# Mutating an antibody Fv against an Acinetobacter head decoration protein

Target, Acinetobacter head decoration protein (possibly a single domain): MVKSYVKKQVTSDWLAEELDGNHRPSRENVIIAVDQSLVDGQVVSYNSNKEIQAYSGAVSEVAAGIYTGKSVTTDSSNTANGVIVARIAKVVAENLVFKDGLTAGQEAAALDDLAKINITLVRLAYLA

Starting Fv, numbered sequentially along each chain: VH: EVQLVESGGGLVQPGGSLRLSCAASEFTVSSYIMSWVRQAPGKGLEWVSVIYPHILTFYADSVKGRFTISRDSSKNTLYLQMNSLRAEDTAVYYCARTNRYGNSNYWGQGTLVTVSS VL: DIQMTQPPSPLFASVGDRVTITCRASQSVSIHVAWYQQKPGKAPKLLIYKSSNLQSGVPSRFSGSGSETEFTLTISSLQPDDFATYYCQQSYDFSTTFGQGTKVEIK

Structure prediction before any mutation:
């Protein structure tokens, strides 16, 4: 993926549509695991403690959503609070952020997981 | 042990259609990334298509719009529907179970498709 | 598409030789190169993934190295079972591509 996506500044660059509602029904409040560095648009998964980590593409890893908000870094001792888009949304796949070093196949596996929870892909103006 | 058995190859005229099947054993096809890879006689390997566990599919540009990858969970079988066949589609077609790194670590024996006038 | 270029076939070698097969990518693919062995009439067999990781069940005489655009498969001491065609594969891109193959032949 092009590294320019790592420097995305705002959620509206990747979040095309989400459920309407005062409480933001597509979003979920989460705990971000230790030793994480997440940016707006980062694809994430839950670890075994049900805390959010950057999606790493490991064999049984299931993508759980997309981090929204200001860049956050956690150290080895402390978690942080955060928000993810966890359901029923339309996203611009090319503007999502993945951990460095993933193959296109690992990224697609994550997007396939997101589709199962109704986070669907919208390409730029013309869909192929 | 994991086994993949392709079938459905044969001789077909240009413009014709053929459906390849890949029966899997010892694992559930719908839970894994599955691919078709082909090899023209005397030539190298060429990726054709991939299907992901939920909904995503991708195709090589050379077959996009003509080939469709699918599966039937009740039969534990992967399919490749090939339409508008051309001479350059002549190849042995392998089905494979593909890991998340994009590498195929289980392969069938292959089935030959010959497209000839 | 990312082109993977292997040296022309065949590569002649004797049992006991150290054999090195190279593969060049037309652009960076990080470490996402795999190596396959294929014998006539058989399906390919995965040997090496992620440039240097040995697939389970593959003899330790096989090794891989490289990153970005230059990759190498090495057979430290060629055995009779190793006369085959070897393919590299990049899987960094969806349009995964293979090299054209390097056939290792006797002498």
């Amino acid at each position: 993926m092009v590294k320019s996506y790592v420097k995305k500044q705002v959620t509206s660059d990747w979040l095309a549509e989400e459920l309407d509602g005062n409480h933001r029904p597509s979003r979920e409040n989460v705990i971000i695991a230790v030793d994480q560095s997440l940016v707006d648009g980062q694809v994430v998964s839950y670890n075994s403690n049900k805390e959010i980590q950057a999606y790493s593409g490991a064999v049984s890893e299931v993508a759980a959503g997309i981090y929204t908000g200001k860049s956050v870094t956690t150290d080895s001792s402390n978690t942080a609070n955060g928000v993810i888009v966890a359901r029923i949304a339309k996203v611009v796949a090319e503007n999502l952020v993945f951990k460095d070093g993933l193959t296109a196949g690992q990224e697609a596996a994550a997007l396939d997981d997101l589709a199962k929870i109704n986070i669907t892909l919208v390409r730029l103006a013309y869909l192929a | 042990e994991v086994q993949l058995v392709e079938s459905g190859g044969g001789l077909v005229q240009p413009g014709g259609s053929l459906r390849l099947s890949c029966a899997a054993s010892e694992f559930t096809v719908s839970s894994y990334i599955m691919s078709w890879v082909r090899q023209a006689p005397g030539k190298g390997l060429e990726w054709v298509s991939v299907i992901y566990p939920h909904i995503l599919t991708f195709y090589a540009d050379s077959v996009k719009g003509r080939f469709t990858i699918s599966r039937d969970s009740s039969k534990n079988t992967l399919y490749l529907q090939m339409n508008s066949l051309r001479a350059e589609d002549t190849a042995v077609y392998y089905c494979a179970r593909t890991n998340r790194y994009g590498n195929s670590n289980y392969w069938g024996q292959g089935t030959l498709v010959t497209v000839s006038s | 598409d990312i082109q993977m270029t292997q040296p022309p076939s065949p590569l002649f070698a004797s049992v006991g030789d150290r054999v090195t097969i190279t593969c060049r990518a037309s652009q960076s693919v990080s470490i996402h190169v795999a190596w396959y062995q294929q014998k006539p009439g058989k399906a390919p067999k995965l040997l090496i993934y992620k440039s240097s990781n040995l697939q389970s069940g593959v003899p330790s005489r096989f090794s891989g190295s490289g990153s970005e655009t230059e990759f190498t498969l090495t057979i430290s001491s060629l055995q009779p079972d190793d006369f085959a065609t070897y393919y590299c594969q990049q899987s960094y891109d969806f349009s995964t591509t293979f090299g054209q193959g390097t056939k290792v032949e006797i002498k």

All structures and binding effects described here are computed, not measured.

## Round 1

Heavy p.Tyr52Trp enlarges a CDR-H2 residue that hydrogen-bonds to the target Gly105 backbone and rests against helical Ala108, Ala109 and Asp112. Predicted affinity decreases sharply, and the starting design remains the parent. No reliable complex emerges; the indole may be too bulky here.

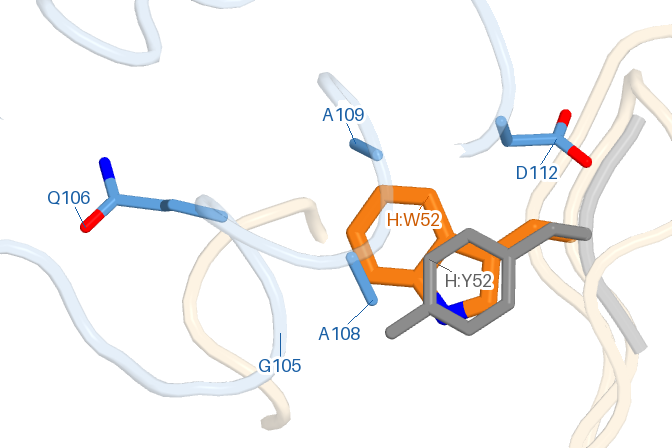
Heavy p.Tyr52Trp overlaid on the parent's pose near target Gly105, Ala108 and Asp112, with the old side chain gray, the new one orange and the target blue. Dashes in these pictures mark polar contacts in a single prediction; the text follows the consensus of the predictions, so the two can differ.

## Round 2

Heavy p.Tyr52Gln accompanies heavy p.Ile55Phe, at a residue touching target Asp112 and Ala115, and heavy p.Arg100Ser. This CDR-H3 arginine hydrogen-bonds to target Tyr55 and the Ala58, Glu61 and Gln106 backbones. The variant is predicted to bind far more weakly and is dropped. Its placement is uncertain, though serine is probably too short for arginine's network.

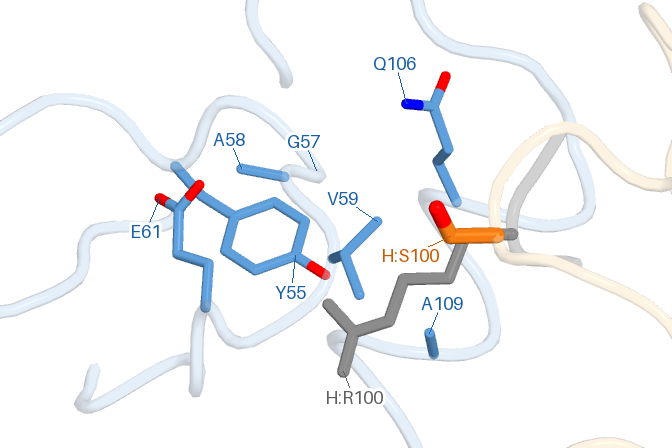
Heavy p.Arg100Ser overlaid on the parent's pose near target Tyr55, Ala58 and Glu61.

## Round 3

Heavy p.Phe58Val, heavy p.Tyr101Glu and light p.Tyr92Arg replace aromatics that respectively contact target Ala108, contact Gln106 and share a backbone hydrogen bond with Ala104. A large predicted loss leaves the parent unchanged. Without a dependable structure, no single mutation can be blamed.

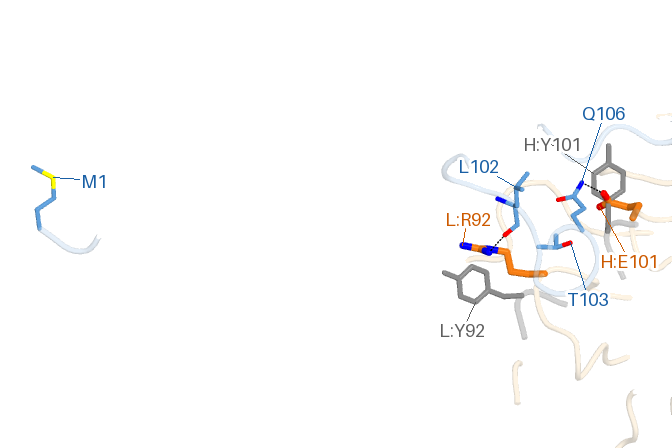
Light p.Tyr92Arg and heavy p.Tyr101Glu near target Leu102, Thr103 and Gln106.

## Round 4

Light p.Tyr92Lys alters the CDR-L3 residue whose backbone pairs with target Ala104. It is predicted to strengthen binding and becomes the parent. Lysine keeps that pairing and adds a hydrogen bond to the target Leu102 backbone, probably because its flexible side chain can deliver an amine to an exposed carbonyl.

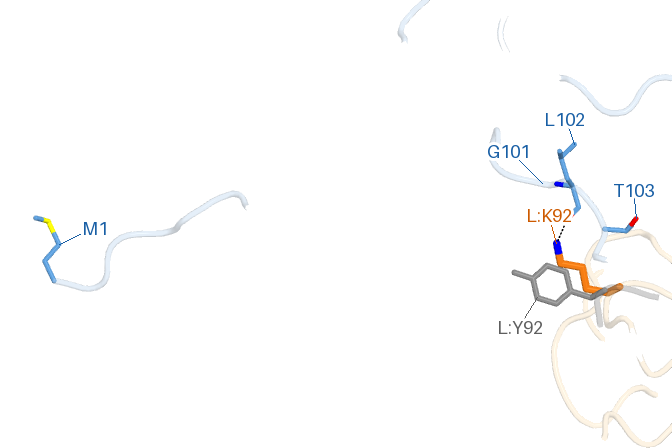
Light p.Tyr92Lys near target Gly101, Leu102 and Thr103.

## Round 5

Heavy p.His54Asp changes a residue touching target Asp112 and Lys116, and heavy p.Arg100Lys the one bonded to the Tyr55–Glu61 loop. Light p.His32Lys and p.Phe94Trp replace contacts with target Thr103 and Ala104. The combination underperforms severely in silico and is discarded. The model cannot place it reliably; repulsion between heavy Asp54 and target Asp112 is one possible cause.

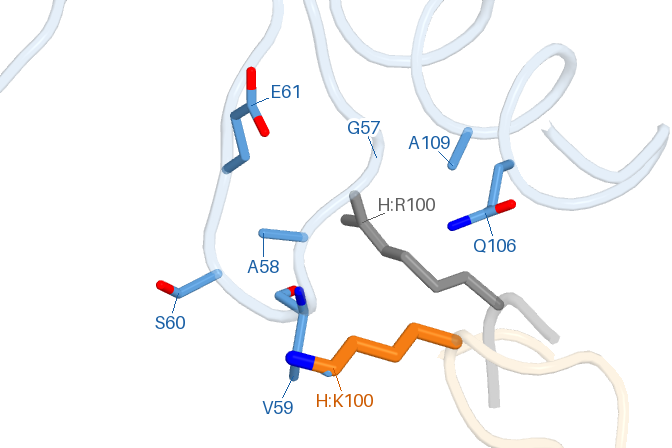
Heavy p.Arg100Lys overlaid on the parent's pose near target Ala58, Val59 and Glu61.

## Round 6

Light p.His32Tyr exchanges the CDR-L1 ring lying against target Thr103. Predicted affinity is essentially unchanged, so the parent stays. Tyrosine keeps the contact and hydrogen-bonds to the target Gly101 backbone. Histidine made that bond in the starting design, suggesting that the rings serve similarly.

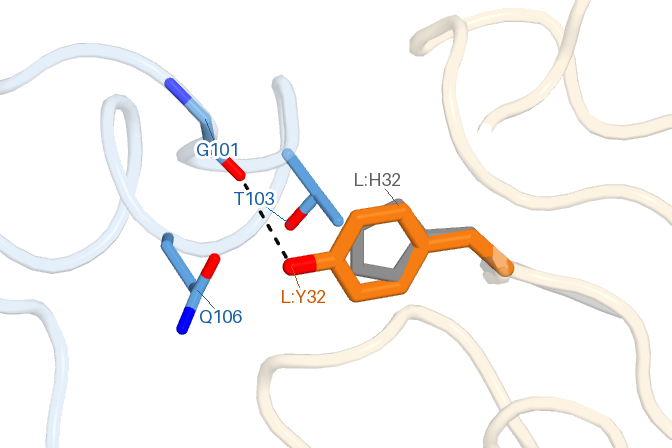
Light p.His32Tyr near target Gly101 and Thr103.

## Round 7

Heavy p.Tyr52Phe, p.His54Gly and p.Ile55Gly trim residues facing the target helix between Ala108 and Lys116. Together they are predicted to weaken binding and are not kept. The phenyl ring holds its contacts and both glycines retain backbone bonds to target Asp112, but contacts with Ala115 and Lys116 vanish. Adjacent glycines may also loosen the loop.

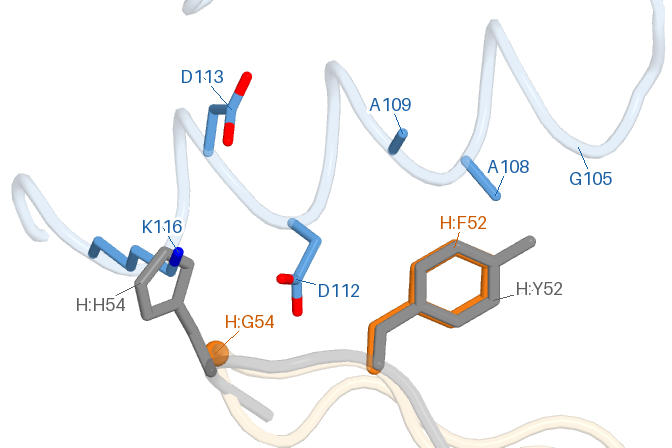
Heavy p.Tyr52Phe and p.His54Gly near target Ala108, Asp112 and Lys116.

## Round 8

Heavy p.Arg100Lys is tested alone, at the residue bonded to target Tyr55 and the Ala58, Val59, Glu61 and Gln106 backbones. The variant is predicted to bind more tightly and becomes the parent. Lysine preserves all these bonds, so new contacts do not explain the gain. Its compact amine may fit among the loop's carbonyls better than a flat guanidinium.

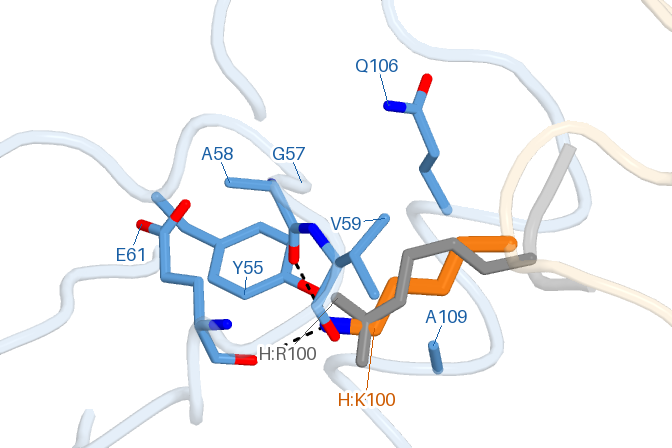
Heavy p.Arg100Lys near target Tyr55, Ala58, Val59 and Glu61.

## Round 9

Heavy p.Tyr52Ile replaces the ring on the target helix, and heavy p.Lys100Arg restores arginine at the target loop. Light p.Ser91Thr and p.Asp93Lys alter residues that graze target Thr103 and Ala104. Predicted affinity decreases steeply, and the parent stands. No trustworthy pose results; reversing round 8 and losing the ring may both contribute.

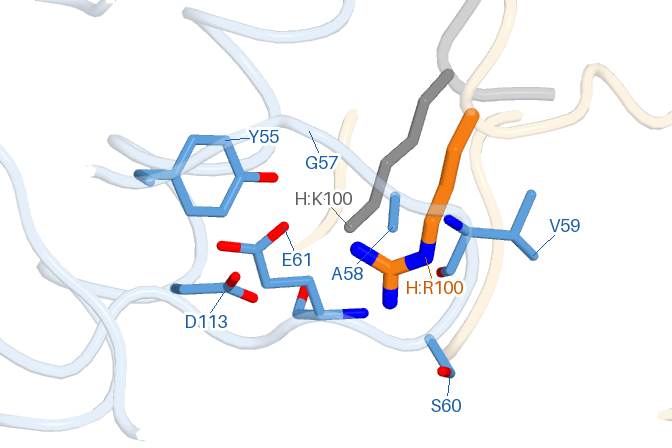
Heavy p.Lys100Arg overlaid on the parent's pose near target Tyr55, Ala58 and Glu61.

## Round 10

Heavy p.Tyr52Phe removes the hydroxyl from the residue bonded to the target Gly105 backbone. The variant matches the parent in silico and is not adopted. That bond disappears, as does a heavy Tyr101 contact with target Val59, but the ring still covers Ala108, Ala109 and Asp112. The hydroxyl seems dispensable, which points to the glycines in round 7.

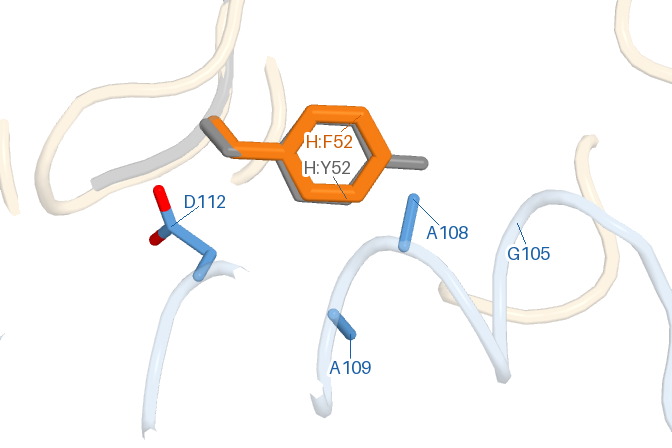
Heavy p.Tyr52Phe near target Gly105, Ala108, Ala109 and Asp112.

## Round 11

Heavy p.Ser104Phe and p.Asn105Asp change CDR-H3 residues lacking stable target contacts, while light p.Ser91Gly changes one brushing target Thr103. Predicted binding holds level, and the parent is retained. All three remain peripheral, which probably explains the tolerance, although heavy Tyr101 again loses target Val59.

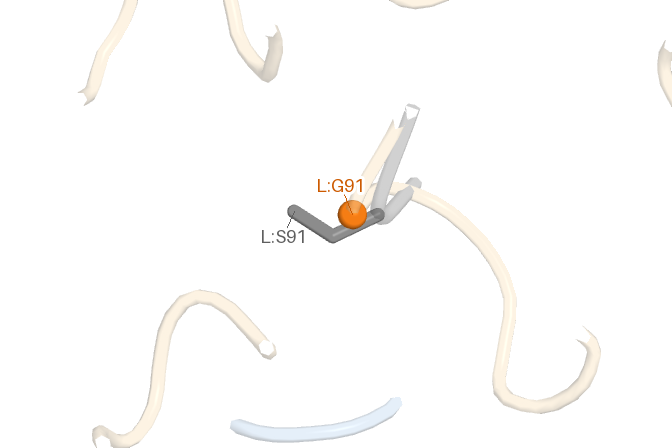
Light p.Ser91Gly, with no target residue close enough to be drawn.

## Round 12

Heavy p.Tyr52Phe, on the target helix, joins light p.Ser91Gly and p.Asp93Ala, at residues skimming target Thr103 and Ala104. The result is a predicted gain and a new parent. Heavy Phe58 now reaches target Leu127 and light Phe94 reaches Gly105, while heavy Leu56 loses Ala108 and heavy Tyr101 loses Val59. Smaller CDR-L3 residues may let the interface resettle, but light p.Asp93Ala, the only untried mutation, is not isolated.

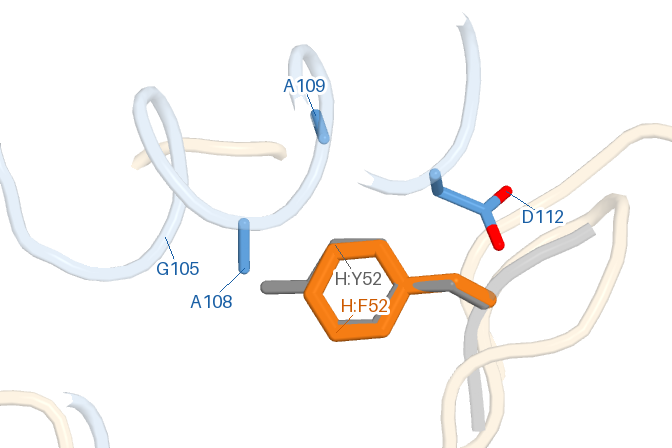
Heavy p.Tyr52Phe near target Gly105, Ala108, Ala109 and Asp112.

## Round 13

Heavy p.His54Gly and p.Tyr101Glu remove rings touching target Asp112 and Lys116, and Gln106, respectively. Light p.His32Tyr alters the target Thr103 contact, and light p.Phe94Ile replaces a ring against Ala104, Gly105 and Leu127. This variant outperforms the parent in silico and replaces it.

Light Tyr32 bonds to the target Gly101 backbone and heavy Leu56 regains Ala108. However, light Ile94 keeps only Ala104, heavy Glu101 makes merely glancing contact, and heavy Lys100 loses its Val59 bond. The contacts do not clearly explain the gain. Heavy Gly54 keeps its backbone bond to Asp112 and is evidently tolerated beside heavy Ile55.

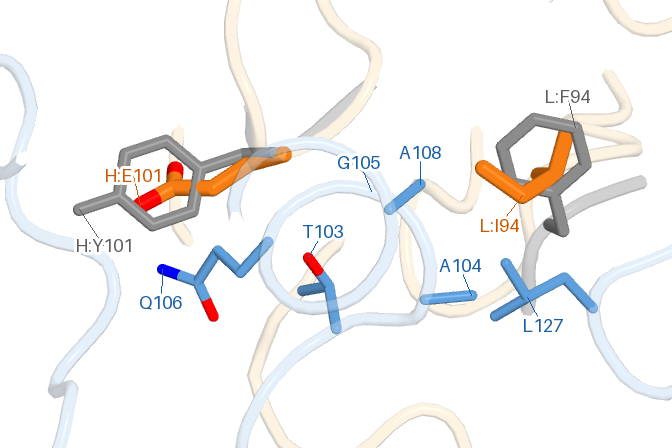
Light p.Phe94Ile and heavy p.Tyr101Glu near target Ala104, Gln106 and Leu127.

## Round 14

Heavy p.Gly54Lys adds a side chain where the backbone bonds to target Asp112. Heavy p.Glu101Tyr and light p.Ala93Asp revert residues grazing target Thr103 and Gln106, and Ala104, respectively; light p.Ile94Leu reshapes another Ala104 contact. The set is predicted to weaken binding greatly and is rejected.

Heavy Lys54 forms a salt bridge with target Asp113, heavy Tyr101 regains Gln106 and light Leu94 reaches Ala108, while heavy Phe58 loses Leu127. The added contacts evidently do not compensate for some cost, perhaps that of the reversions.

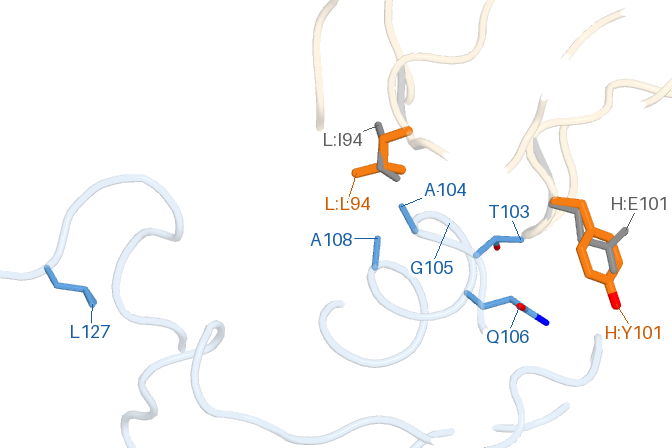
Light p.Ile94Leu and heavy p.Glu101Tyr near target Ala104, Gln106 and Ala108.

## Round 15

Heavy p.Gly54Arg, p.Ile55Tyr and p.Leu56Lys change the residues whose backbones bond to target Asp112. Heavy Ile55 also touches target Ala115, and heavy Leu56 covers Ala108 and Leu111. Predicted affinity decreases, so the parent stays.

Heavy Arg54 pairs with target Asp112 but approaches the like-charged Lys116. Heavy Tyr55 takes over Ala108 and Leu111, heavy Lys56 disengages, and heavy Phe58 loses Ala108 and Leu127. This hydrophobic patch probably suits leucine better than lysine.

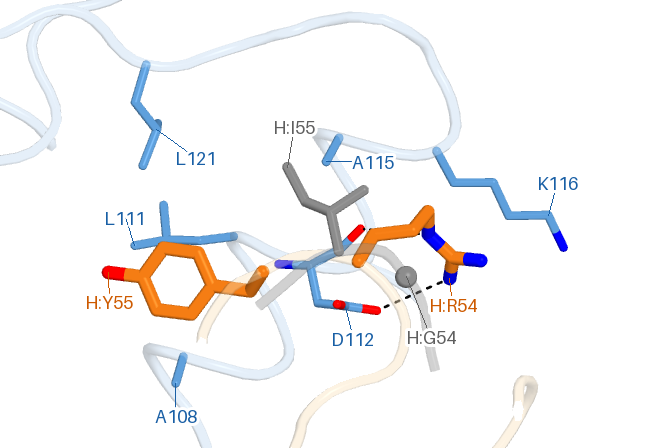
Heavy p.Ile55Tyr and p.Gly54Arg near target Leu111, Asp112 and Lys116.

## Round 16

Heavy p.Phe52Leu and p.Phe58Ile replace the rings flanking target Ala108, and light p.Ile94Val shortens a contact with Ala104. The variant is predicted to bind much more weakly and is set aside. Heavy Leu52 keeps its partners and light Val94 adds target Tyr126, but heavy Ile58 loses Leu127 and only skims Ala108. Light Tyr32 also loses its Gly101 bond. Flat rings may cover this alanine-rich surface better than branched side chains.

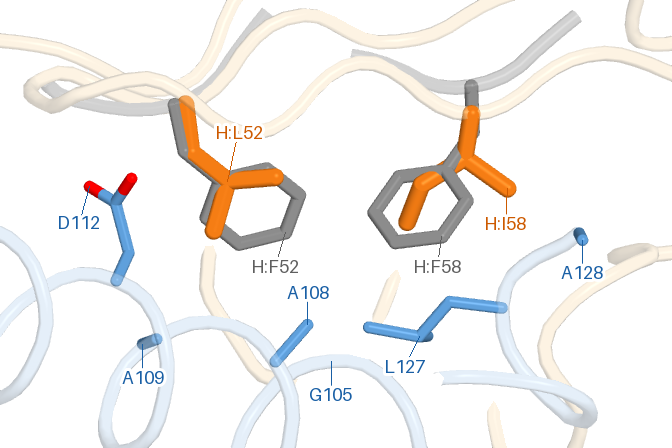
Heavy p.Phe52Leu and p.Phe58Ile near target Ala108, Asp112 and Leu127.

## Round 17

Heavy p.Leu56Asp changes the residue against target Ala108, Leu111 and Asp112. Light p.Lys92Asn replaces the lysine bonded to target Leu102, and light p.Gly91Glu and p.Ala93Leu enlarge its peripheral neighbors. A large predicted loss follows, and the parent is kept. No convincing complex forms; a carboxylate on a hydrophobic patch beside Asp112 is a plausible contributor.

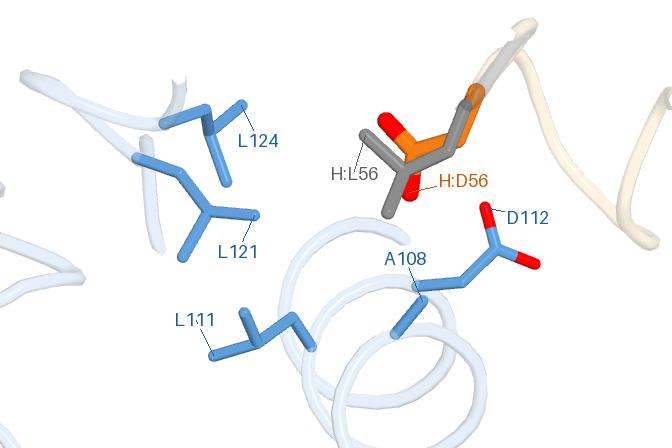
Heavy p.Leu56Asp overlaid on the parent's pose near target Ala108, Leu111 and Asp112.

## Final design and target preferences

The round 13 design is the best overall, with a confidently modelled interface and much higher predicted affinity than the start. It carries heavy p.Tyr52Phe, p.His54Gly, p.Arg100Lys and p.Tyr101Glu, and light p.His32Tyr, p.Ser91Gly, p.Tyr92Lys, p.Asp93Ala and p.Phe94Ile.

Final Fv: VH: EVQLVESGGGLVQPGGSLRLSCAASEFTVSSYIMSWVRQAPGKGLEWVSVIFPGILTFYADSVKGRFTISRDSSKNTLYLQMNSLRAEDTAVYYCARTNKEGNSNYWGQGTLVTVSS VL: DIQMTQPPSPLFASVGDRVTITCRASQSVSIYVAWYQQKPGKAPKLLIYKSSNLQSGVPSRFSGSGSETEFTLTISSLQPDDFATYYCQQGKAISTTFGQGTKVEIK

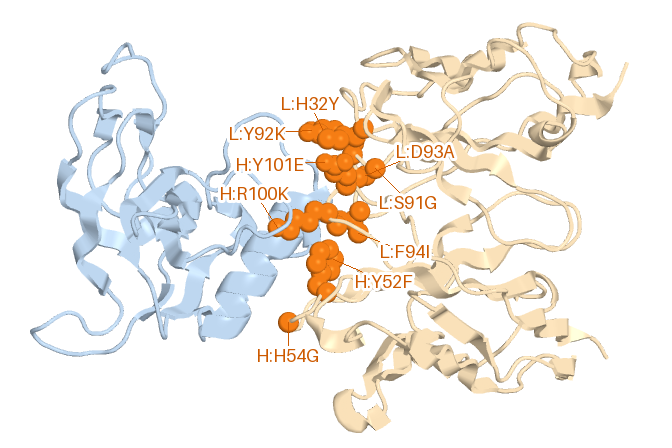
The final complex, with the target pale blue, the Fv pale orange and side chains that differ from the start as orange spheres.

The predictions favor lysines directed at the target's loop backbone: heavy 100 at Ala58 and Glu61, and light 92 at Leu102. These are the only gains traced to single mutations. Along the target helix, they favor phenylalanine or tyrosine at heavy 52, phenylalanine at heavy 58, and hydrophobic Ile55 and Leu56, with the heavy 54–56 backbone bonded to Asp112. Light 32 accepts histidine or tyrosine against target Thr103. Small residues at heavy 54 and light 91 and 93, and isoleucine at light 94, have support only in combination.

The predictions disfavor tryptophan at heavy 52. On weaker evidence from combined mutations, they also disfavor nonaromatic residues at heavy 52 and 58, charges at heavy 54 and 56, and paired glycines at heavy 54 and 55.